The surface this binder covers on the Streptomyces anti-sigma factor antagonist is built from helices and neighboring loops, with hydrophobic side chains lying among serines and charged residues. The binder is a 67-residue miniprotein with three helices. All structures and binding effects here are computed, and none is an experimental measurement.

Target sequence: MSTSRFMIESVGADRVLVLRGELDIEAGPWLACAAEDAVEQGWDRLVLDCRQVSFCDSSGLNTLLRLRAVTSRAGVPLVLADPPRSMRHVLRITETDRVLTLTDTLEEALGRRPEEASDSPEPGA

Starting binder: PSERERARISQKRAMRKLVEAAEKGLMPEEEVKKLAKQLMKNVIAFFEKQGLPKKVVNEIKELIAEI

Backbone model:
């Protein structure tokens, strides 16, 4: 499932999707398949490593919402880790950051537990 | 070009222009949000044509409406 744009990793009980490049209509089927696979395989959490995303258009946003819907129905949390400034801007102007869980760093996403993540303080340095 | 390919070009272009306008302060933030939501709604019709399960499409529509 490895491409230059998308990679799958596992960290503990988390499935991590590493994204590179543009989140556009070309990325949709791969992300949907990867998320459905993670749900089916019983991972505790799906983490999107967004650090190398260059841009996110409206079809990419709808794919993220699809991922949220699929994972939410299965009880699998979805976390977007460390989206860069350009992606954060898209998420903010579309207000999708209101329905998606974002973290400032990948470390924060991997350290956060879904059941215990009620405003827990960030990890130290 | 296929319908999927045309949608790709159109949505990438429209979102880039909207983001650029927002970054340059060329329009009110509320107008930017309204147009962004409209762009997302346009993609939903495309997803329905691609045969996504109705439950998933409806959940996406509900999420967009919450925004």
């Amino acid at each position: 499932m490895s491409t230059s744009r998308f990679m799958i990793e596992s960290v503990g009980a988390d499935r991590v999707l590493v994204l590179r490049g543009e989140l556009d209509i070309e990325a949709g089927p791969w992300l949907a398949c990867a998320a459905e696979d993670a749900v089916e395989q019983g991972w505790d959490r799906l983490v999107l490593d967004c650090r190398q995303v260059s841009f996110c258009d409206s079809s990419g946003l709808n794919t993220l919402l699809r991922l949220r819907a699929v994972t939410s129905r299965a009880g699998v949390p979805l976390v977007l880790a460390d989206p860069p400034r350009s992606m954060r801007h898209v998420l903010r102007i579309t207000e999708t950051d209101r329905v998606l869980t974002l973290t400032d760093t990948l470390e924060e996403a991997l350290g956060r537990r879904p059941e215990e993540a009620s405003d827990s303080p960030e990890p130290g340095a | 070009p296929s319908e999927r390919e045309r949608a790709r070009i159109s949505q990438k272009r429209a979102m880039r222009k909207l983001v650029e306008a927002a970054e340059k302060g060329l329009m009110p933030e509320e107008e930017v949000k309204k147009l962004a939501k409209q762009l997302m709604k346009n993609v939903i019709a495309f997803f329905e044509k691609q045969g996504l399960p109705k439950k998933v499409v409806n959940e996406i529509k509900e999420l967009i409406a919450e925004i």

Binder helix 1 runs past the target's Ile25 and Phe55, helix 2 crosses its Ser58 and Thr94, and helix 3 follows its Leu65 and Arg66. Every swap is in the binder, and each variant is compared with the baseline, the best design so far.

I9E/M40L/I67L ranks worse. In the starting binder, Met40 rests among the target's Leu61, Leu65, Thr94 and Thr96, Ile67 meets target Val99, and Ile9 has no regular partner. The variant cannot be placed reliably, so contacts cannot explain the loss.

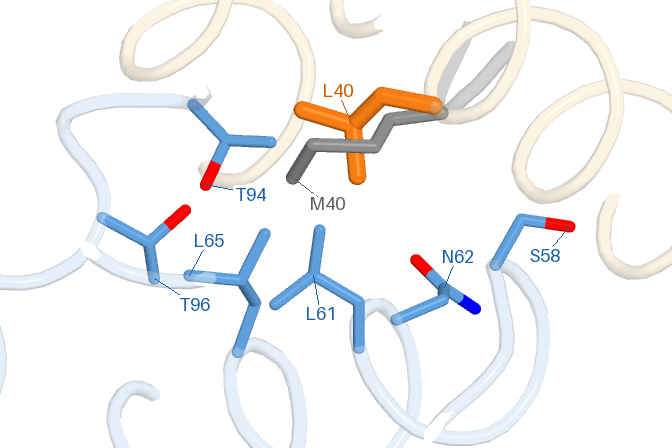
M40L near target Leu61, Leu65 and Thr94, with the old side chain gray, the new one orange and target residues blue. Each close-up shows one of several predicted models, with close polar atoms joined by dashes; the text goes by what most predictions agree on, which may be fewer bonds.

R4P/I60E/L63V leaves computed binding about level. In helix 3, the new Glu60 trades packing against target Leu65 for a salt bridge to target Arg66, while Pro4 and Val63 let go of the target's Ile25 and Arg68, respectively. These changes may offset one another.

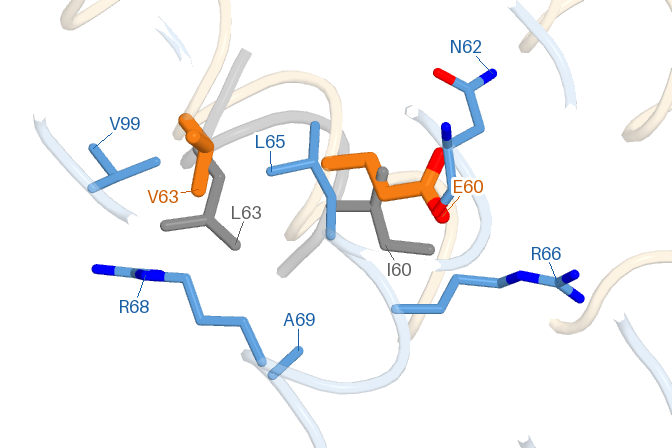
I60E and L63V beside target Leu65, Arg66 and Arg68.

L39G/L52M/K55Y brings a predicted loss. Beforehand, binder Leu39 grazes target Ser58, Leu52 leans on target Arg66, and Lys55 sits near the like charge of target Arg73. No dependable complex emerges, though glycine could plausibly destabilize helix 2.

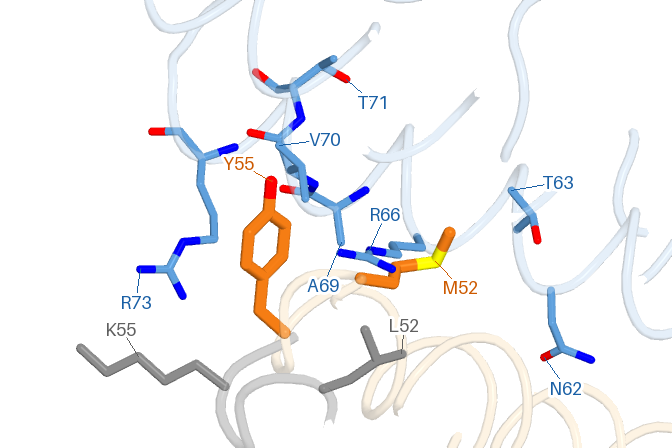
L52M and K55Y, overlaid on the earlier design's pose, near target Arg66 and Arg73.

With M15L/E23D, computed binding goes down. Binder Met15 originally reaches the target's Phe55, Asp57 and Ser58, and Glu23 meets target His89. Both replacements are shorter and may miss these partners, but their placement is uncertain.

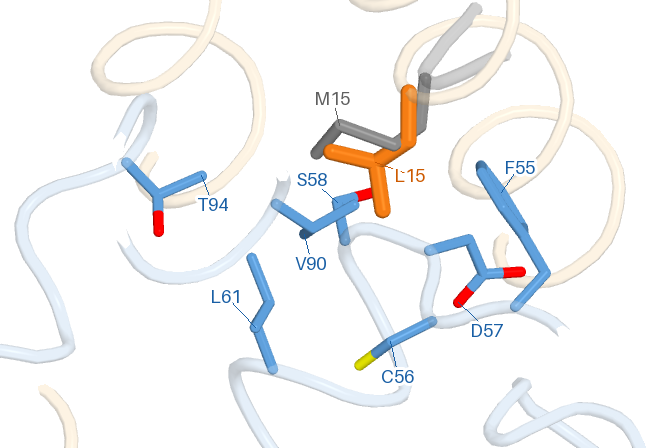
M15L, overlaid on the earlier design's pose, near target Phe55, Asp57 and Ser58.

V43A gives a large predicted gain and becomes the baseline. In helix 2, binder Val43 presses against the target's Ser58, Ser59 and Asn62, whereas alanine touches only Ser58. A branched side chain probably crowds this polar patch, and a small, helix-favoring one may let the binder settle better. Elsewhere, binder Gln11 picks up target Asp57, although the salt bridge from Glu29 to target Arg92 disappears.

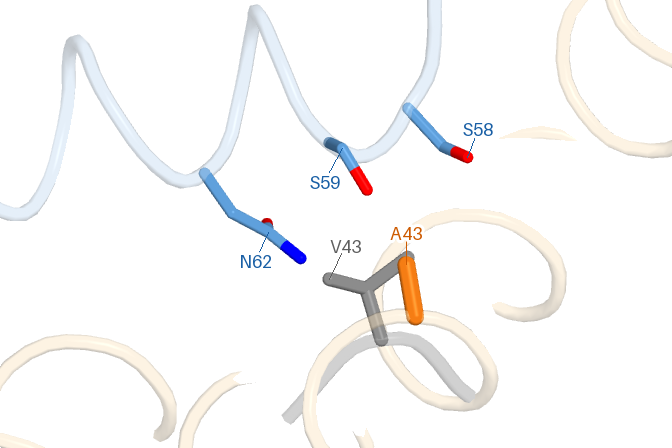
V43A facing target Ser58, Ser59 and Asn62.

R4Y/L39F ranks far worse. The binder's Tyr4 still lies against target Ile25, and its Phe39 only skims target Ser58, as leucine does. The rings may be awkward to accommodate, but such similar contacts leave the drop unexplained.

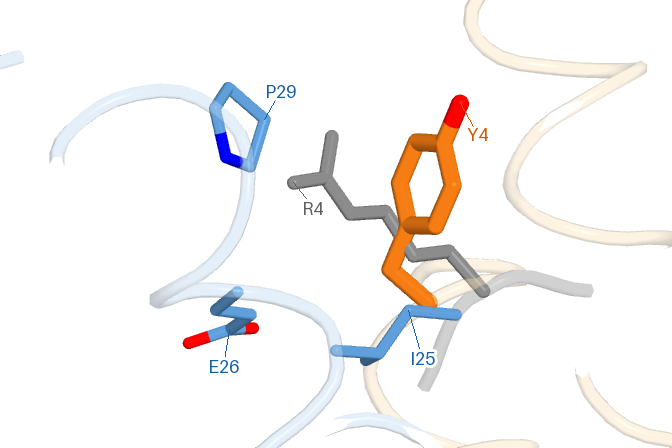
R4Y beside target Ile25, Glu26 and Pro29.

R16Y/L39V/I67V is predicted to diminish binding sharply. Binder positions 16 and 39 keep their partners, target Phe55 and Ser58, while the shorter Val67 loses target Thr96. Thinner packing at the binder's tip or valine's poor helix propensity at 39 could contribute, though neither is tested alone.

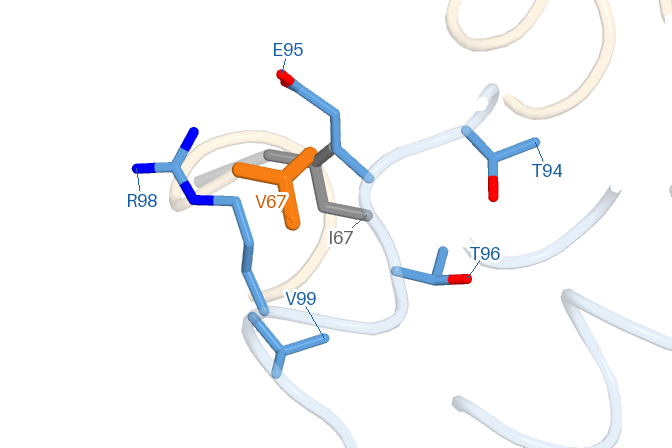
I67V near target Glu95, Thr96 and Val99.

A22Y makes no appreciable difference to the ranking. Binder Ala22 already touches target Ile93, and tyrosine extends to target His89 as well, while binder Met40 loses target Leu65. A broader contact at one position need not improve the whole interface.

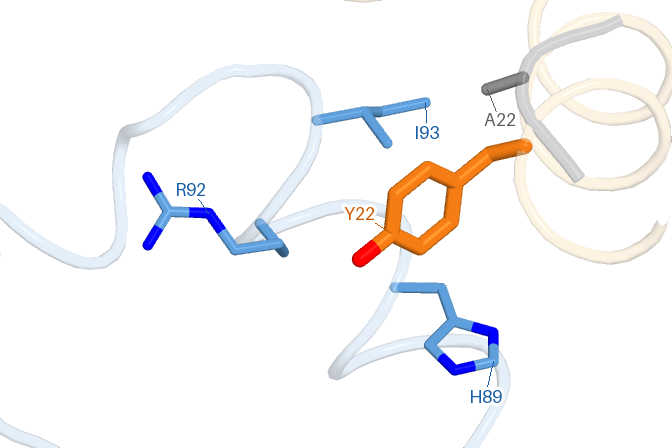
A22Y beside target His89 and Ile93.

E5R/M15I/K55D produces a large predicted loss. In the baseline, binder Glu5 and Lys55 lie near like charges, target Glu26 and Arg73, so reversing them looks sensible on paper. Binder Met15, however, spans the target's Phe55, Asp57, Ser58, Val90 and Thr94, and branched isoleucine may fit there poorly. This remains a guess, because the variant has no trustworthy bound structure.

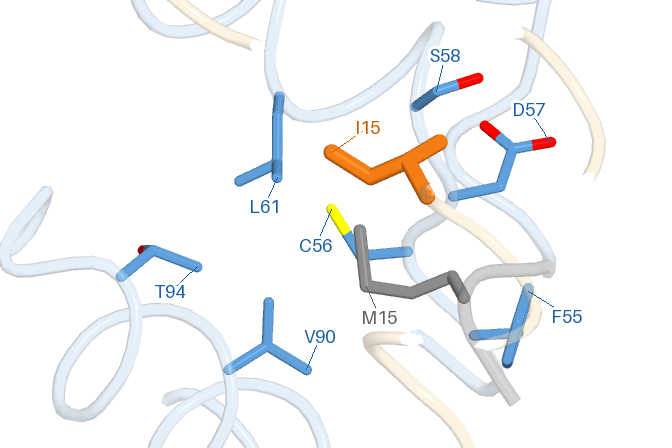
M15I among target Phe55, Ser58, Val90 and Thr94.

For A22Y/K37R/L39E, the predicted effect is positive, and all three swaps carry forward. Binder Arg37 forms a salt bridge to target Glu95, where lysine has no lasting contact. Tyr22 again spans the target's His89 and Ile93, and binder Glu39 only brushes target Ser58. Since A22Y alone is neutral, the new charge pair is a plausible cause, but its effect cannot be separated from that of L39E.

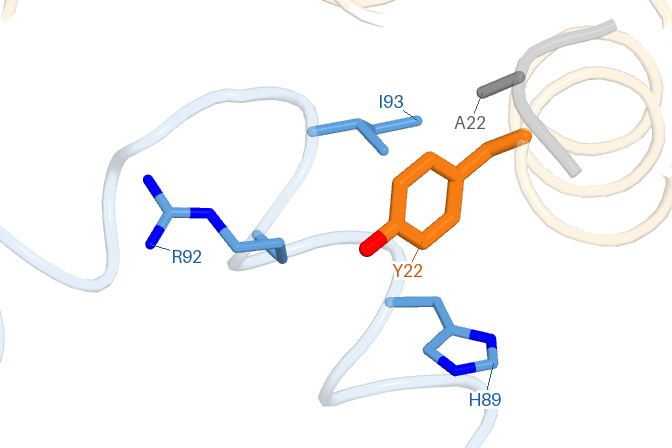
A22Y near target His89, Arg92 and Ile93.

I44L/I67L ranks about even with the baseline. Binder position 44 remains at the fringe of target Asn62. Leu67 keeps isoleucine's contacts with the target's Glu95, Thr96 and Val99 and adds a backbone hydrogen bond to target Arg98, suggesting that either isomer can serve.

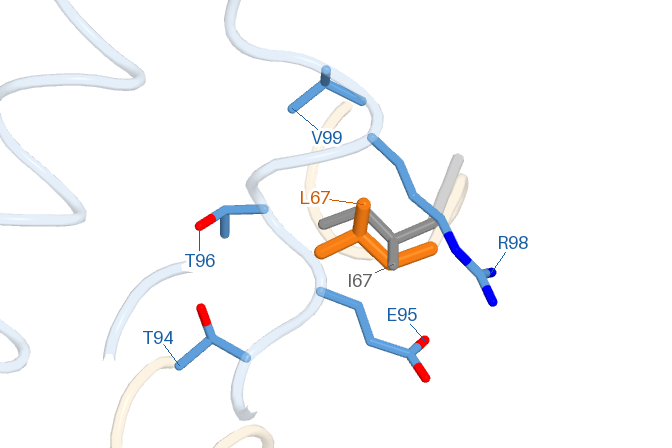
I67L beside target Glu95, Thr96, Arg98 and Val99.

R8T/R16N/I44L is predicted to diminish binding. In helix 1, Thr8 still touches target Asp24 but gives up arginine's salt bridge to target Glu22 and its contact with target Ile25. Binder Asn16 stays on target Phe55, and Leu44 meets target Asn62 more fully. Removing positive charge beside an acidic loop is a likely cost.

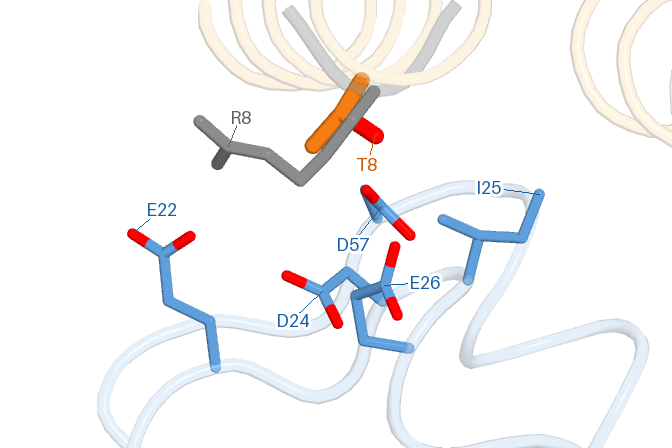
R8T near target Glu22, Asp24 and Ile25.

E66Q leaves computed binding essentially unchanged. Binder Glu66, at the end of helix 3, has no consistent partner, and glutamine merely grazes target Val99, as might be expected of a peripheral position.

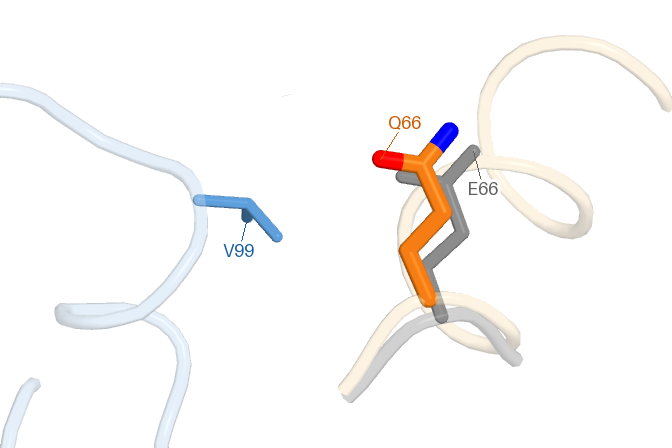
E66Q near target Val99.

With I44L/F47E, computed binding goes up, and both swaps join the baseline. Binder Phe47 lies against the target's Ser59 and Asn62, whereas Glu47 contacts target Ile25. Leu44 still only skims target Asn62, and binder Arg8 gains a salt bridge to target Asp24. Taking a bulky ring off the polar patch may help, although F47E is not tested alone.

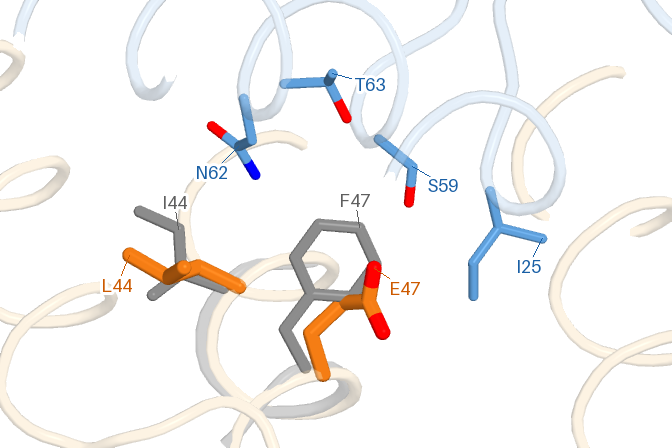
F47E and I44L near target Ile25, Ser59 and Asn62.

The predicted effect of M40N/F46I is negative. Binder Asn40 hydrogen-bonds to target Ser58 but abandons methionine's packing against the target's Leu61, Thr94 and Thr96, while Ile46 keeps little of phenylalanine's contact with target Ile25. A hydrogen bond probably cannot repay so much lost nonpolar contact.

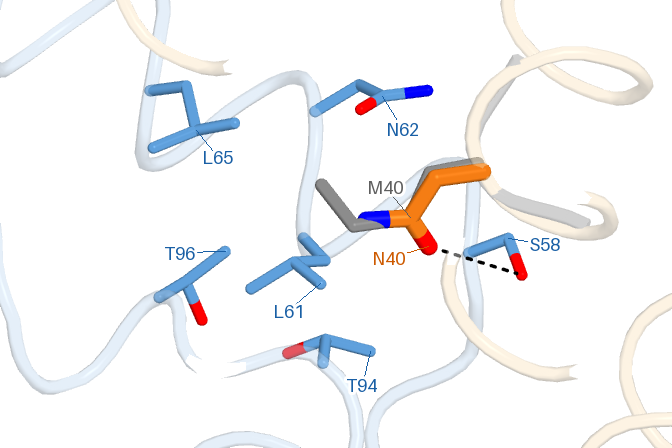
M40N among target Ser58, Leu61, Thr94 and Thr96.

K33G/L44E ranks worse. Gly33 forfeits lysine's salt bridge to target Glu95 and most of its contact with target Ile93, and may loosen helix 2. New salt bridges from binder Glu44 and Glu29 to the target's Arg66 and Arg92 apparently fail to compensate.

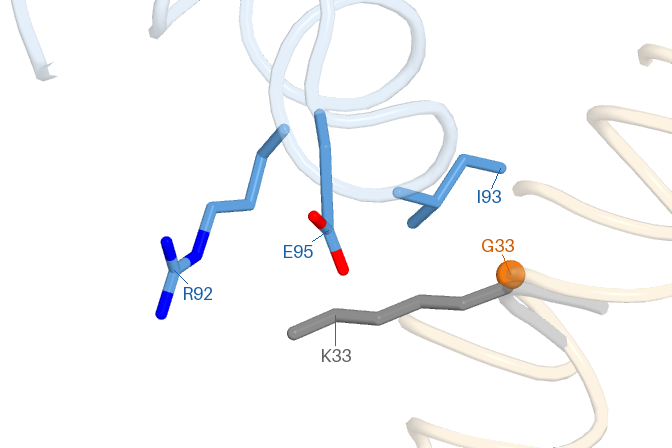
K33G beside target Arg92, Ile93 and Glu95.

Q11M/E59K has little predicted effect. Binder position 11 exchanges a hydrogen bond to target Ser59 for packing against target Asp57, and binder Glu47 takes over bonding to that serine. Lys59 turns a salt bridge with target Arg73 into a meeting of like charges, so that pairing is either minor or offset.

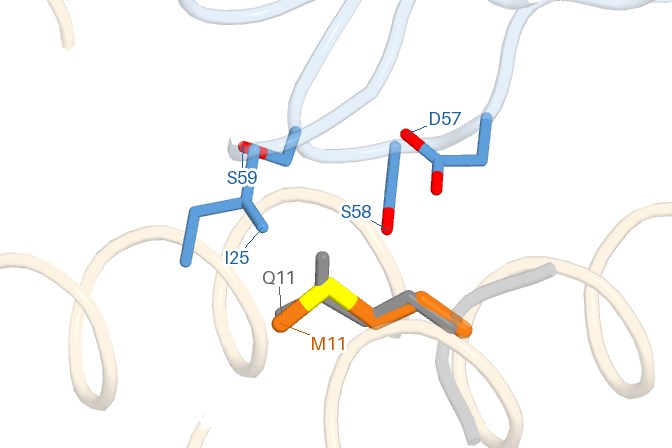
Q11M near target Asp57, Ser58 and Ser59.

The best design overall carries A22Y/K37R/L39E/V43A/I44L/F47E. It ranks far better than the start, and its interface is predicted with confidence.

Final binder: PSERERARISQKRAMRKLVEAYEKGLMPEEEVKKLARQEMKNALAFEEKQGLPKKVVNEIKELIAEI

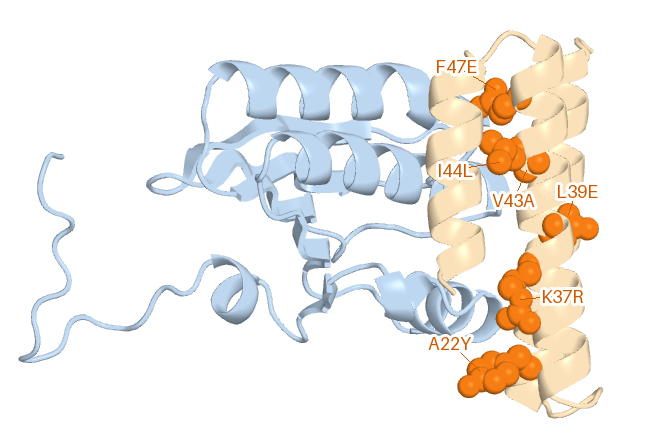
The final complex, with the target pale blue, the binder pale orange and side chains that differ from the start as orange spheres.

The predictions favor a binder with flexible hydrophobic side chains at the center of the interface: Met15 against the target's Phe55 and Val90, and Met40 against its Leu61, Thr94 and Thr96. Every variant replacing either ranks worse, though always alongside other swaps. Binder Phe46 covers target Ile25, and isoleucine or leucine suits position 67 beside target Val99.

The clearest predicted preference is for small alanine at binder position 43, opposite target Ser58. Less directly, the rankings favor glutamate over phenylalanine at 47, and long basic side chains at 8, facing the target's Glu22 and Asp24, and at 33 and 37, facing its Glu95. They argue against crowding the target's Ser58, Ser59 and Asn62, putting glycine in binder helix 2, or trading central hydrophobic packing for a polar contact.